The target is an Lrp/AsnC ligand binding domain-containing protein from Pseudomonadota.

Target sequence: MINDRALGLGFGAVLFVQLKGTTQEEILAFEQALTDVKEIAQAQRLFGEPDYLLHVHTADLTSYQRLYDEKLSNLPNVARITSTLVMKELDLG

Starting nanobody, numbered sequentially along the chain: QVQLQESGGGLVQAGGSLRLSCAASGSGIRVLDAGWYRQAPGKQRELVAHSNRYGGTTYADSVKGRFTISRDNAKNTVYLQMNSLKPEDTAVYYCNARIDINGLTLEDYWGQGTQVTVSS

Predicted complex (target, then binder):
Amino acid sequence: MINDRALGLGFGAVLFVQLKGTTQEEILAFEQALTDVKEIAQAQRLFGEPDYLLHVHTADLTSYQRLYDEKLSNLPNVARITSTLVMKELDLG
Amino acid sequence: QVQLQESGGGLVQAGGSLRLSCAASGSGIRVLDAGWYRQAPGKQRELVAHSNRYGGTTYADSVKGRFTISRDNAKNTVYLQMNSLKPEDTAVYYCNARIDINGLTLEDYWGQGTQVTVSS
């Protein structure tokens, strides 16, 4: 609903996250940590691979790199993160 | 494409010292967190020492005061200085590192291990 560019968040990334372990405690630790990262606009737990899909918005590439270094790479219970940068957003209704 | 290579293991007498090295190779890499683990025959792999990206270190109780983990980020290399070695330290030592590739991929890697044998 709120326009990310109006908030200075014109840069997007999609993160594919594979967890190390899938016990309830391990999952909750990961999900709890996500709530502390305001730049994560959406998170989806998936059946299959990867375990999670995260949608991250920041002001620019430099802000994303800082967020990645300071918070995303420190998320608990993470075996692997692969990210891709959003080339284009489509508003389809 | 990313590889971790341990070196510096060998045979040493009790009370001696060894320095292990773990060199990470690959294009566009940064070692964020790294640690040393060891596995003796018939036992589970256990953490020996860990260094986070902020300089914090953690040691297993059995090695505190004798082992020191350090790193050289410019060389993407992690070291384990092992002093006052005991026969109980005999194991294969493995390097594990969390590595960032070009700010896009974050993954844990393991080395193939280096044997440390401490004779009495």
């Amino acid at each position: 609903m709120i326009n990310d560019r109006a908030l200075g968040l014109g840069f997007g990334a999609v993160l594919f996250v594979q967890l190390k372990g899938t016990t309830q405690e391990e999952i909750l630790a990961f999900e709890q940590a996500l709530t502390d990262v305001k730049e994560i606009a959406q998170a989806q737990r998936l059946f299959g691979e990867p375990d999670y899909l995260l949608h991250v918005h920041t002001a620019d590439l430099t802000s994303y790199q800082r967020l990645y270094d300071e918070k995303l790479s420190n998320l608990p219970n993470v075996a692997r993160i692969t990210s891709t940068l959003v080339m284009k957003e489509l508003d389809l209704g | 494409q990313v590889q971790l290579q341990e070196s510096g293991g060998g045979l040493v007498q009790a009370g001696g010292s060894l320095r292990l090295s773990c060199a990470a190779s690959g294009s566009g890499i940064r070692v964020l967190d790294a640690g040393w683990y060891r596995q003796a025959p018939g036992k589970q792999r256990e953490l020996v020492a860990h260094s986070n990206r902020y300089g914090g270190t953690t040691y297993a109780d059995s090695v505190k005061g004798r082992f020191t983990i350090s790193r050289d980020n410019a060389k993407n290399t992690v070291y384990l200085q092992m002093n006052s070695l005991k026969p109980e330290d005999t194991a294969v030592y493995y390097c594990n590192a969390r590595i960032d590739i070009n700010g896009l991929t974050l993954e844990d890697y393991w080395g193939q291990g280096t044997q440390v044998t401490v004779s009495s």

Nothing here has been measured, and every structure and every effect on binding is a model's prediction.

Carrying R30I/T105Q, the binder is predicted to bind less well than the starting design. Its Arg30, in CDR1, forms a salt bridge with Asp69 on a target helix, while its Thr105, in CDR3, only grazes the target's Tyr68 and Arg80 to Thr82. The mutant cannot be placed on the target with confidence. Isoleucine has no charge to offer aspartate, so I suspect the lost bridge, though the two replacements cannot be separated. The starting design remains the incumbent.

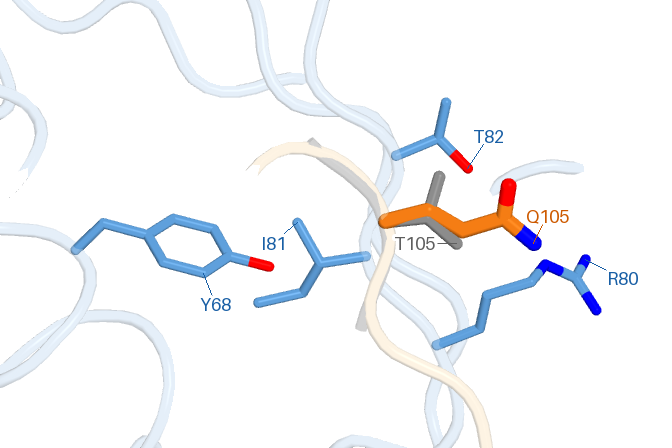
T105Q near the target's Tyr68, Arg80, Ile81 and Thr82, with the old side chain gray, the new one orange and target residues blue. The close-ups each come from a single predicted structure, whose polar contacts are dashed; the description keeps to bonds found in a majority of the models.

L32F stabilizes the modelled complex by a large margin. Leu32, in CDR1, hardly reaches the target's Ser73, whereas phenylalanine rests against both Ser73 and Tyr68. The larger, flat ring probably covers helical surface that leucine leaves open. The binder's Arg53 gives up its packing against Ser73 and its hydrogen bond to that residue's backbone, evidently an affordable loss. This mutant becomes the incumbent.

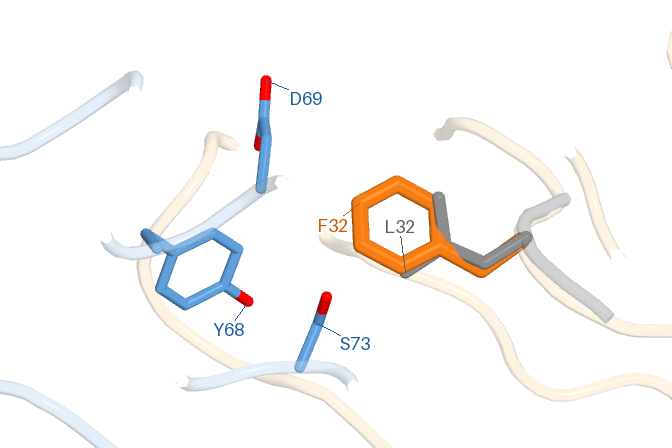
L32F beside the target's Tyr68, Asp69 and Ser73.

What R53Y/L104K produces is much weaker predicted binding. In the incumbent, Arg53 of CDR2 hydrogen-bonds to the target's Ser73 and to the backbone of Asp69. Leu104 of CDR3 pairs its backbone with the target strand at Ser83 and lays its side chain against Leu85. Tyrosine lacks arginine's flexible reach, and lysine brings a charge to a nonpolar contact. Either could explain why no reliable pose emerges, and neither is kept.

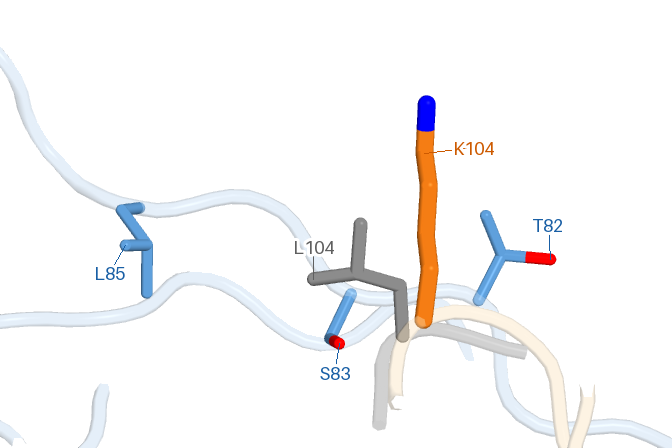
L104K near the target's Thr82, Ser83 and Leu85.

The R30L/F32Y mutant is expected to lose a great deal of affinity, and its position on the target becomes uncertain. Leucine at binder position 30 cannot keep the salt bridge to the target's Asp69. Tyrosine at 32 adds a hydroxyl to the ring lying against the target's Tyr68 and Ser73, where there may be no room for one. Since Arg30 goes at the same time, I cannot say whether tyrosine alone would be tolerated. The incumbent stands.

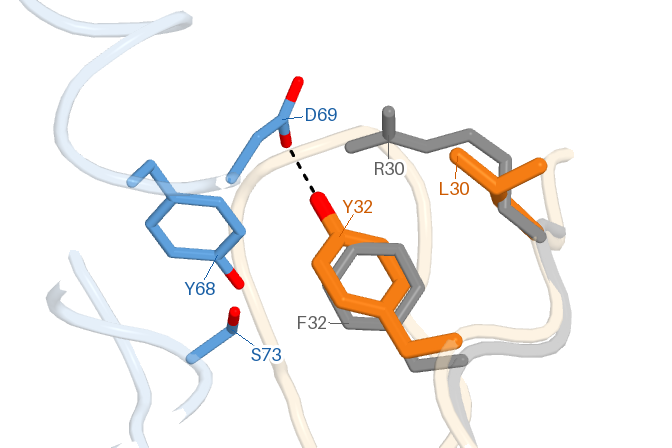
R30L/F32Y with the target's Tyr68, Asp69 and Ser73.

Edited by T105I, the binder is predicted to hold the target about as strongly as the incumbent does. Threonine and isoleucine at this CDR3 position both just brush the target's Tyr68, Ile81 and Thr82. Both are β-branched and suit an extended backbone, and the hydroxyl appears to matter little here. The replacement is not adopted.

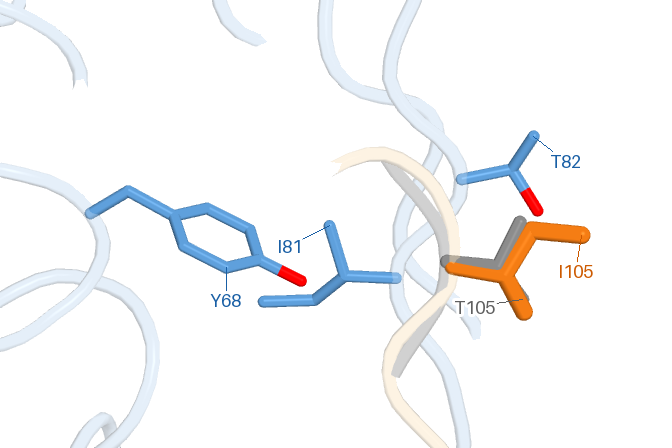
T105I near the target's Tyr68, Ile81 and Thr82.

The computed consequence of R30I/R98G is greatly weakened binding. The bridge from binder Arg30 to target Asp69 is again removed, and again the model finds no convincing arrangement. Arg98, in CDR3, only skims the target's Ser73 and Val78 in the incumbent, but glycine could loosen the base of the loop. Suspicion of position 30 grows, although it is still not isolated. Both arginines stay.

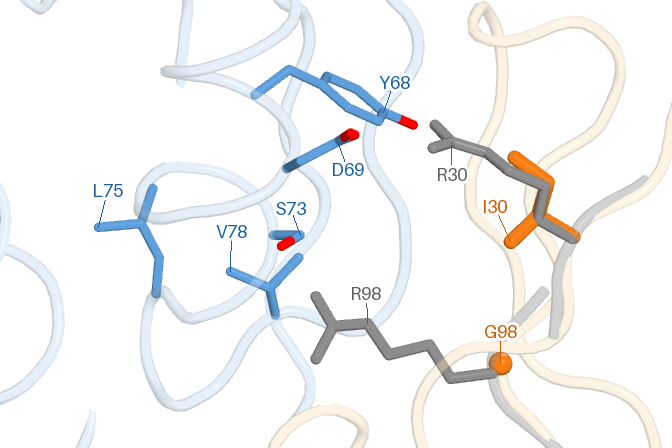
R30I/R98G laid onto the incumbent's pose, with the target's Tyr68, Asp69, Ser73, Leu75 and Val78.

With R53H, the binder is impaired in predicted binding. Histidine in CDR2 makes only glancing contact with the target's Asp69, and arginine's hydrogen bonds to Ser73 and the Asp69 backbone are gone. Binder Phe32 gains contact with Asp69, but binder Tyr54 loses its hydrogen bond to the target's Asn74, and the CDR3 leucines 104 and 106 stop packing against target Leu85 and Ile81. I infer that arginine's long reach to the helix helps seat the whole binder. Arg53 is retained.

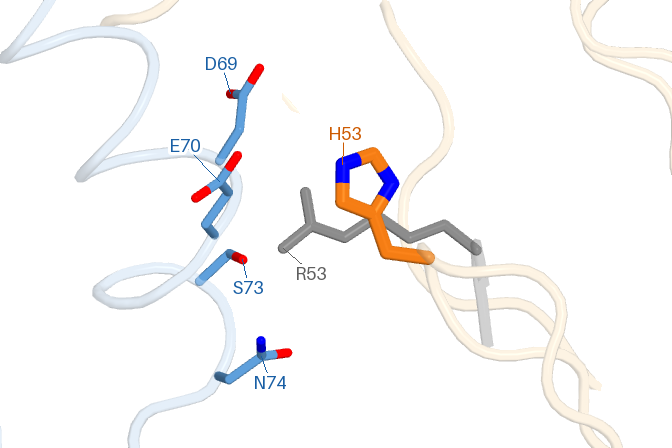
R53H beside the target's Asp69, Glu70, Ser73 and Asn74.

G103P/L106Y, both in CDR3, destabilizes the predicted complex. Leu106 sits against the target's Ser73 and Ile81 and pairs with the Ile81 backbone. Tyrosine keeps all this, extends to Tyr68, Leu72 and Val78, and adds hydrogen bonds involving Tyr68 and Leu72. Binder residues 98, 104 and 105 gain contacts too, while proline at 103, like glycine, only grazes the target. The contacts therefore do not explain the loss. Proline may strain the loop, or tyrosine may crowd its site, and the incumbent is unchanged.

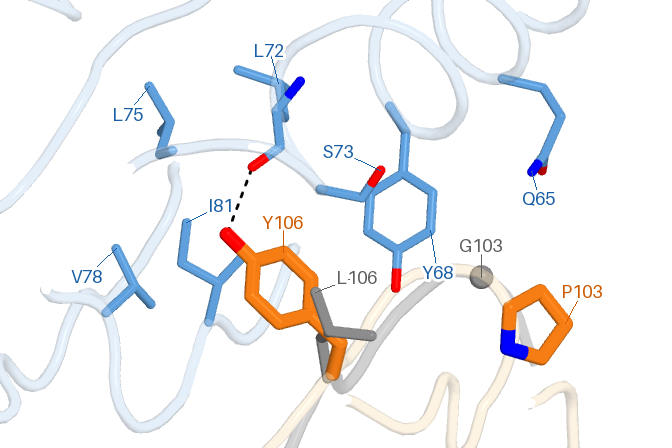
G103P/L106Y among the target's Gln65, Tyr68, Leu72, Ser73, Val78 and Ile81.

G103H/E107D produces tighter binding in the model. Where Gly103 offers almost nothing, histidine lies against the target's Gln65 and Tyr68 and hydrogen-bonds to Asp69, a good use of a ring that is both flat and polar. Further along CDR3, Asp107 forms a salt bridge with the target's Arg80, which the incumbent's glutamate merely leans on. Binder Arg98 gains a hydrogen bond to the target's Ala79 backbone, while binder Asp108 loses its bridge to target Lys20. Either replacement may contribute, and both pass into the new incumbent.

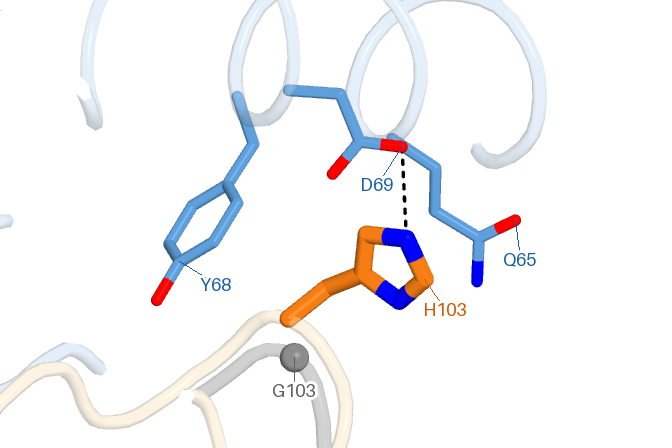
G103H with the target's Gln65, Tyr68 and Asp69.

The D100V/H103G mutant is predicted to lose much of its affinity, and it has no dependable pose. Asp100, in CDR3, touches and hydrogen-bonds to the target's Tyr68, and valine cannot make that bond. Glycine removes the histidine's hold on the target's Gln65, Tyr68 and Asp69. Earlier designs dock well with Gly103, which casts suspicion on the valine, or on losing both grips on Tyr68 together. Neither replacement is kept.

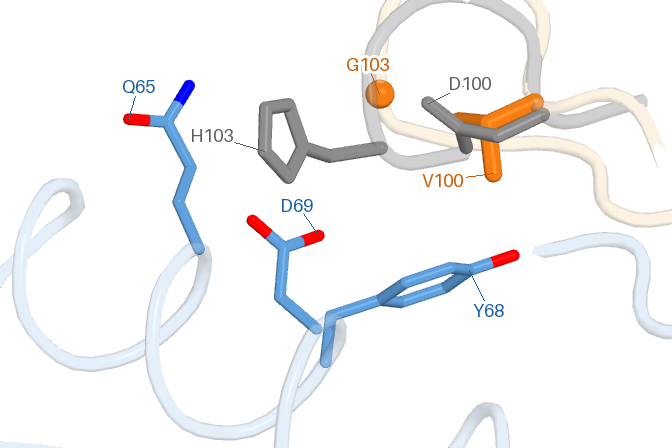
D100V/H103G near the target's Gln65, Tyr68 and Asp69.

If the binder is edited by R30K/D107E, it is expected to bind far less strongly. Lys30 keeps the positive charge but finds no lasting contact, so the bridge to the target's Asp69 is lost. Glu107 still pairs with the target's Arg80, although binder Arg98 loses its bond to the Ala79 backbone and sits near the like charge of target Lys20. Position 30 seems to need arginine's length and forked tip, but the longer acid may share the blame. The incumbent holds.

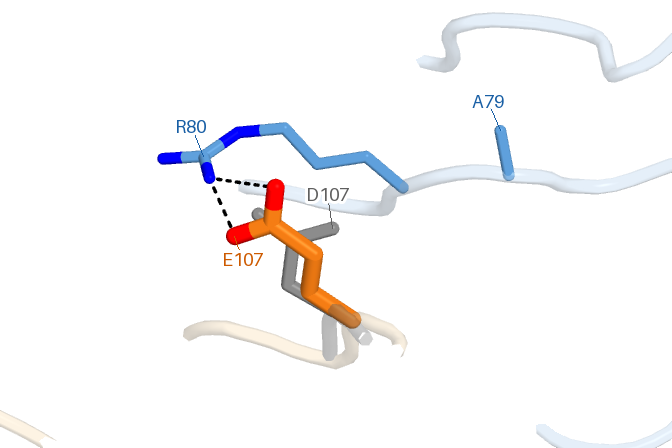
D107E beside the target's Ala79 and Arg80.

The predicted consequence of N102G/H103G is sharply weakened binding. Binder position 102 makes no stable contact as either asparagine or glycine. Gly103 gives up the histidine's packing and its hydrogen bond to the target's Asp69, and the backbone of binder Thr105 loses a bond to target Tyr68. Adjacent glycines may also leave CDR3 too mobile. The mutant is set aside.

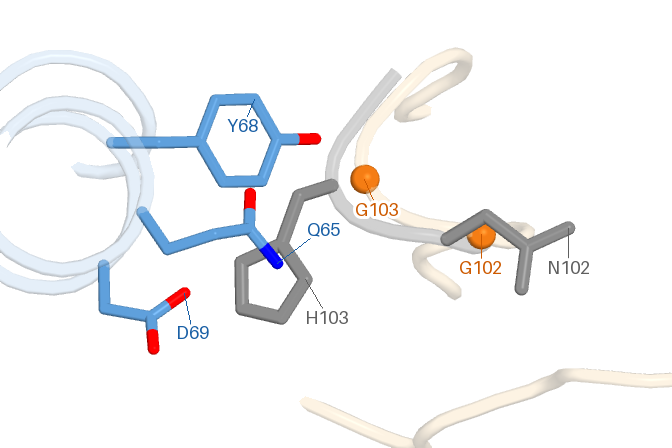
N102G/H103G near the target's Gln65, Tyr68 and Asp69.

Carrying L104Q/T105I, the binder improves on the incumbent in predicted binding. Gln104 preserves the backbone hydrogen bonds to the target's Ser83 but drops leucine's contact with Leu85. Ile105 lacks the backbone bond that Thr105 makes to the target's Tyr68 and only brushes that residue and the strand. These contacts do not account for a gain. T105I alone made no clear difference earlier, which might point to the glutamine, but that was in a different CDR3. The pair goes forward as the incumbent.

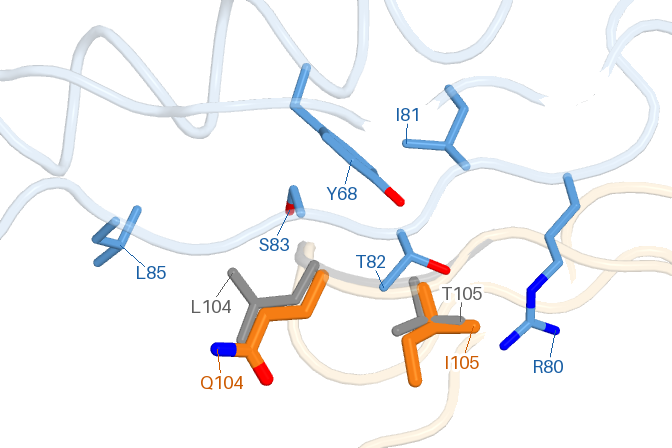
L104Q/T105I along the target's Tyr68, Arg80 to Ser83, and Leu85.

D107L strongly destabilizes the computed complex, to the point that the binder cannot be confidently positioned. Asp107 lies against the target's Arg80 and forms a salt bridge with it. Leucine could supply packing but no countercharge. As a single replacement, this is good evidence that the position needs its acid, and Asp107 stays.

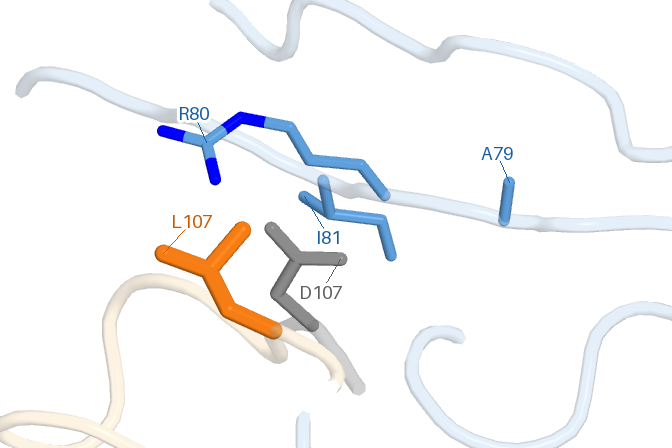
D107L laid onto the incumbent's pose, with the target's Ala79, Arg80 and Ile81.

What H103N produces is far weaker predicted binding. Asparagine still touches the target's Tyr68 and hydrogen-bonds to Asp69, and it adds a backbone bond to Ser83, but the packing against Gln65 disappears. The penalty is large for so modest a change in contacts. I take it that the broad imidazole ring matters beyond its hydrogen bond. His103 remains.

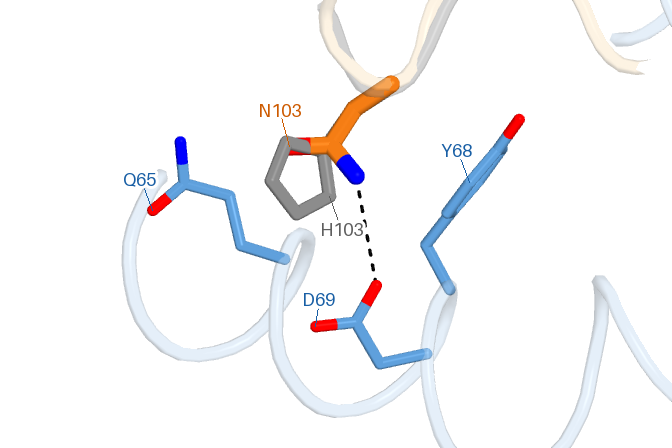
H103N with the target's Gln65, Tyr68 and Asp69.

The Y54Q/R98T mutant is expected to lose affinity heavily. Tyr54, in CDR2, hydrogen-bonds to the target's Asn74, which glutamine scarcely reaches. Arg98 bonds to the target backbone at Val78 and Ala79, where a loop enters the strand, and threonine makes no sustained contact at all. Both new side chains are polar but probably too short. Their shares of the loss are unknown, and neither is adopted.

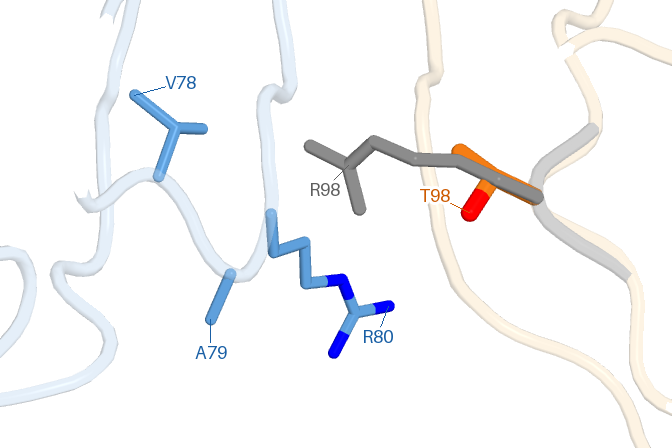
R98T near the target's Val78, Ala79 and Arg80.

The best design overall carries L32F/G103H/L104Q/T105I/E107D. It has a confidently modelled interface and is predicted to bind far better than the starting nanobody.

Final sequence: QVQLQESGGGLVQAGGSLRLSCAASGSGIRVFDAGWYRQAPGKQRELVAHSNRYGGTTYADSVKGRFTISRDNAKNTVYLQMNSLKPEDTAVYYCNARIDINHQILDDYWGQGTQVTVSS

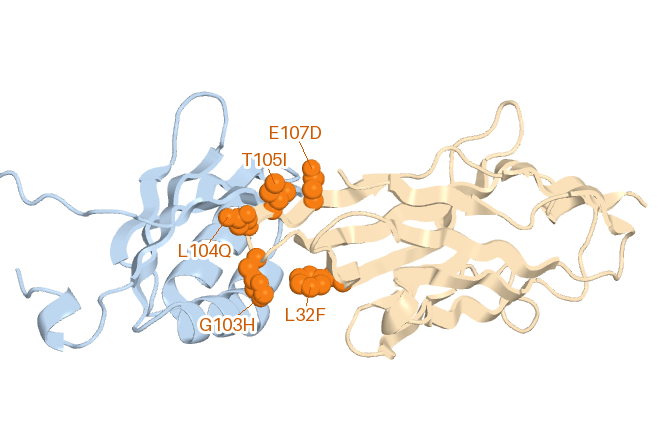
The whole final complex, with the target pale blue, the binder pale orange and the side chains that differ from the start as orange spheres.

The predictions favor a binder that grips both the target's helical surface from Gln65 to Asn74 and its strand from Ala79 to Ser83. On the helical side, they favor phenylalanine at binder position 32 against Ser73, histidine at 103 across Gln65, Tyr68 and Asp69, and arginine at 53 reaching the helix with hydrogen bonds. Arg30, paired with the target's Asp69, also looks worth keeping, as do the binder's hydrogen-bonding Asp100, Tyr54 and Arg98, although these were only changed alongside other residues.

Along the strand, the favored designs pair the backbones of binder residues 104 and 106 with the target's Ser83 and Ile81, keep leucine at 106, and place an acid at 107 against the target's Arg80, aspartate in the best case. Glutamine is accommodated at binder position 104, and threonine or isoleucine at 105. The predictions argue against nonpolar replacements at the salt bridges, shorter substitutes for the contacting arginines, and a smaller residue in place of His103. They also caution that a mutant with more contacts need not be modelled as the tighter binder.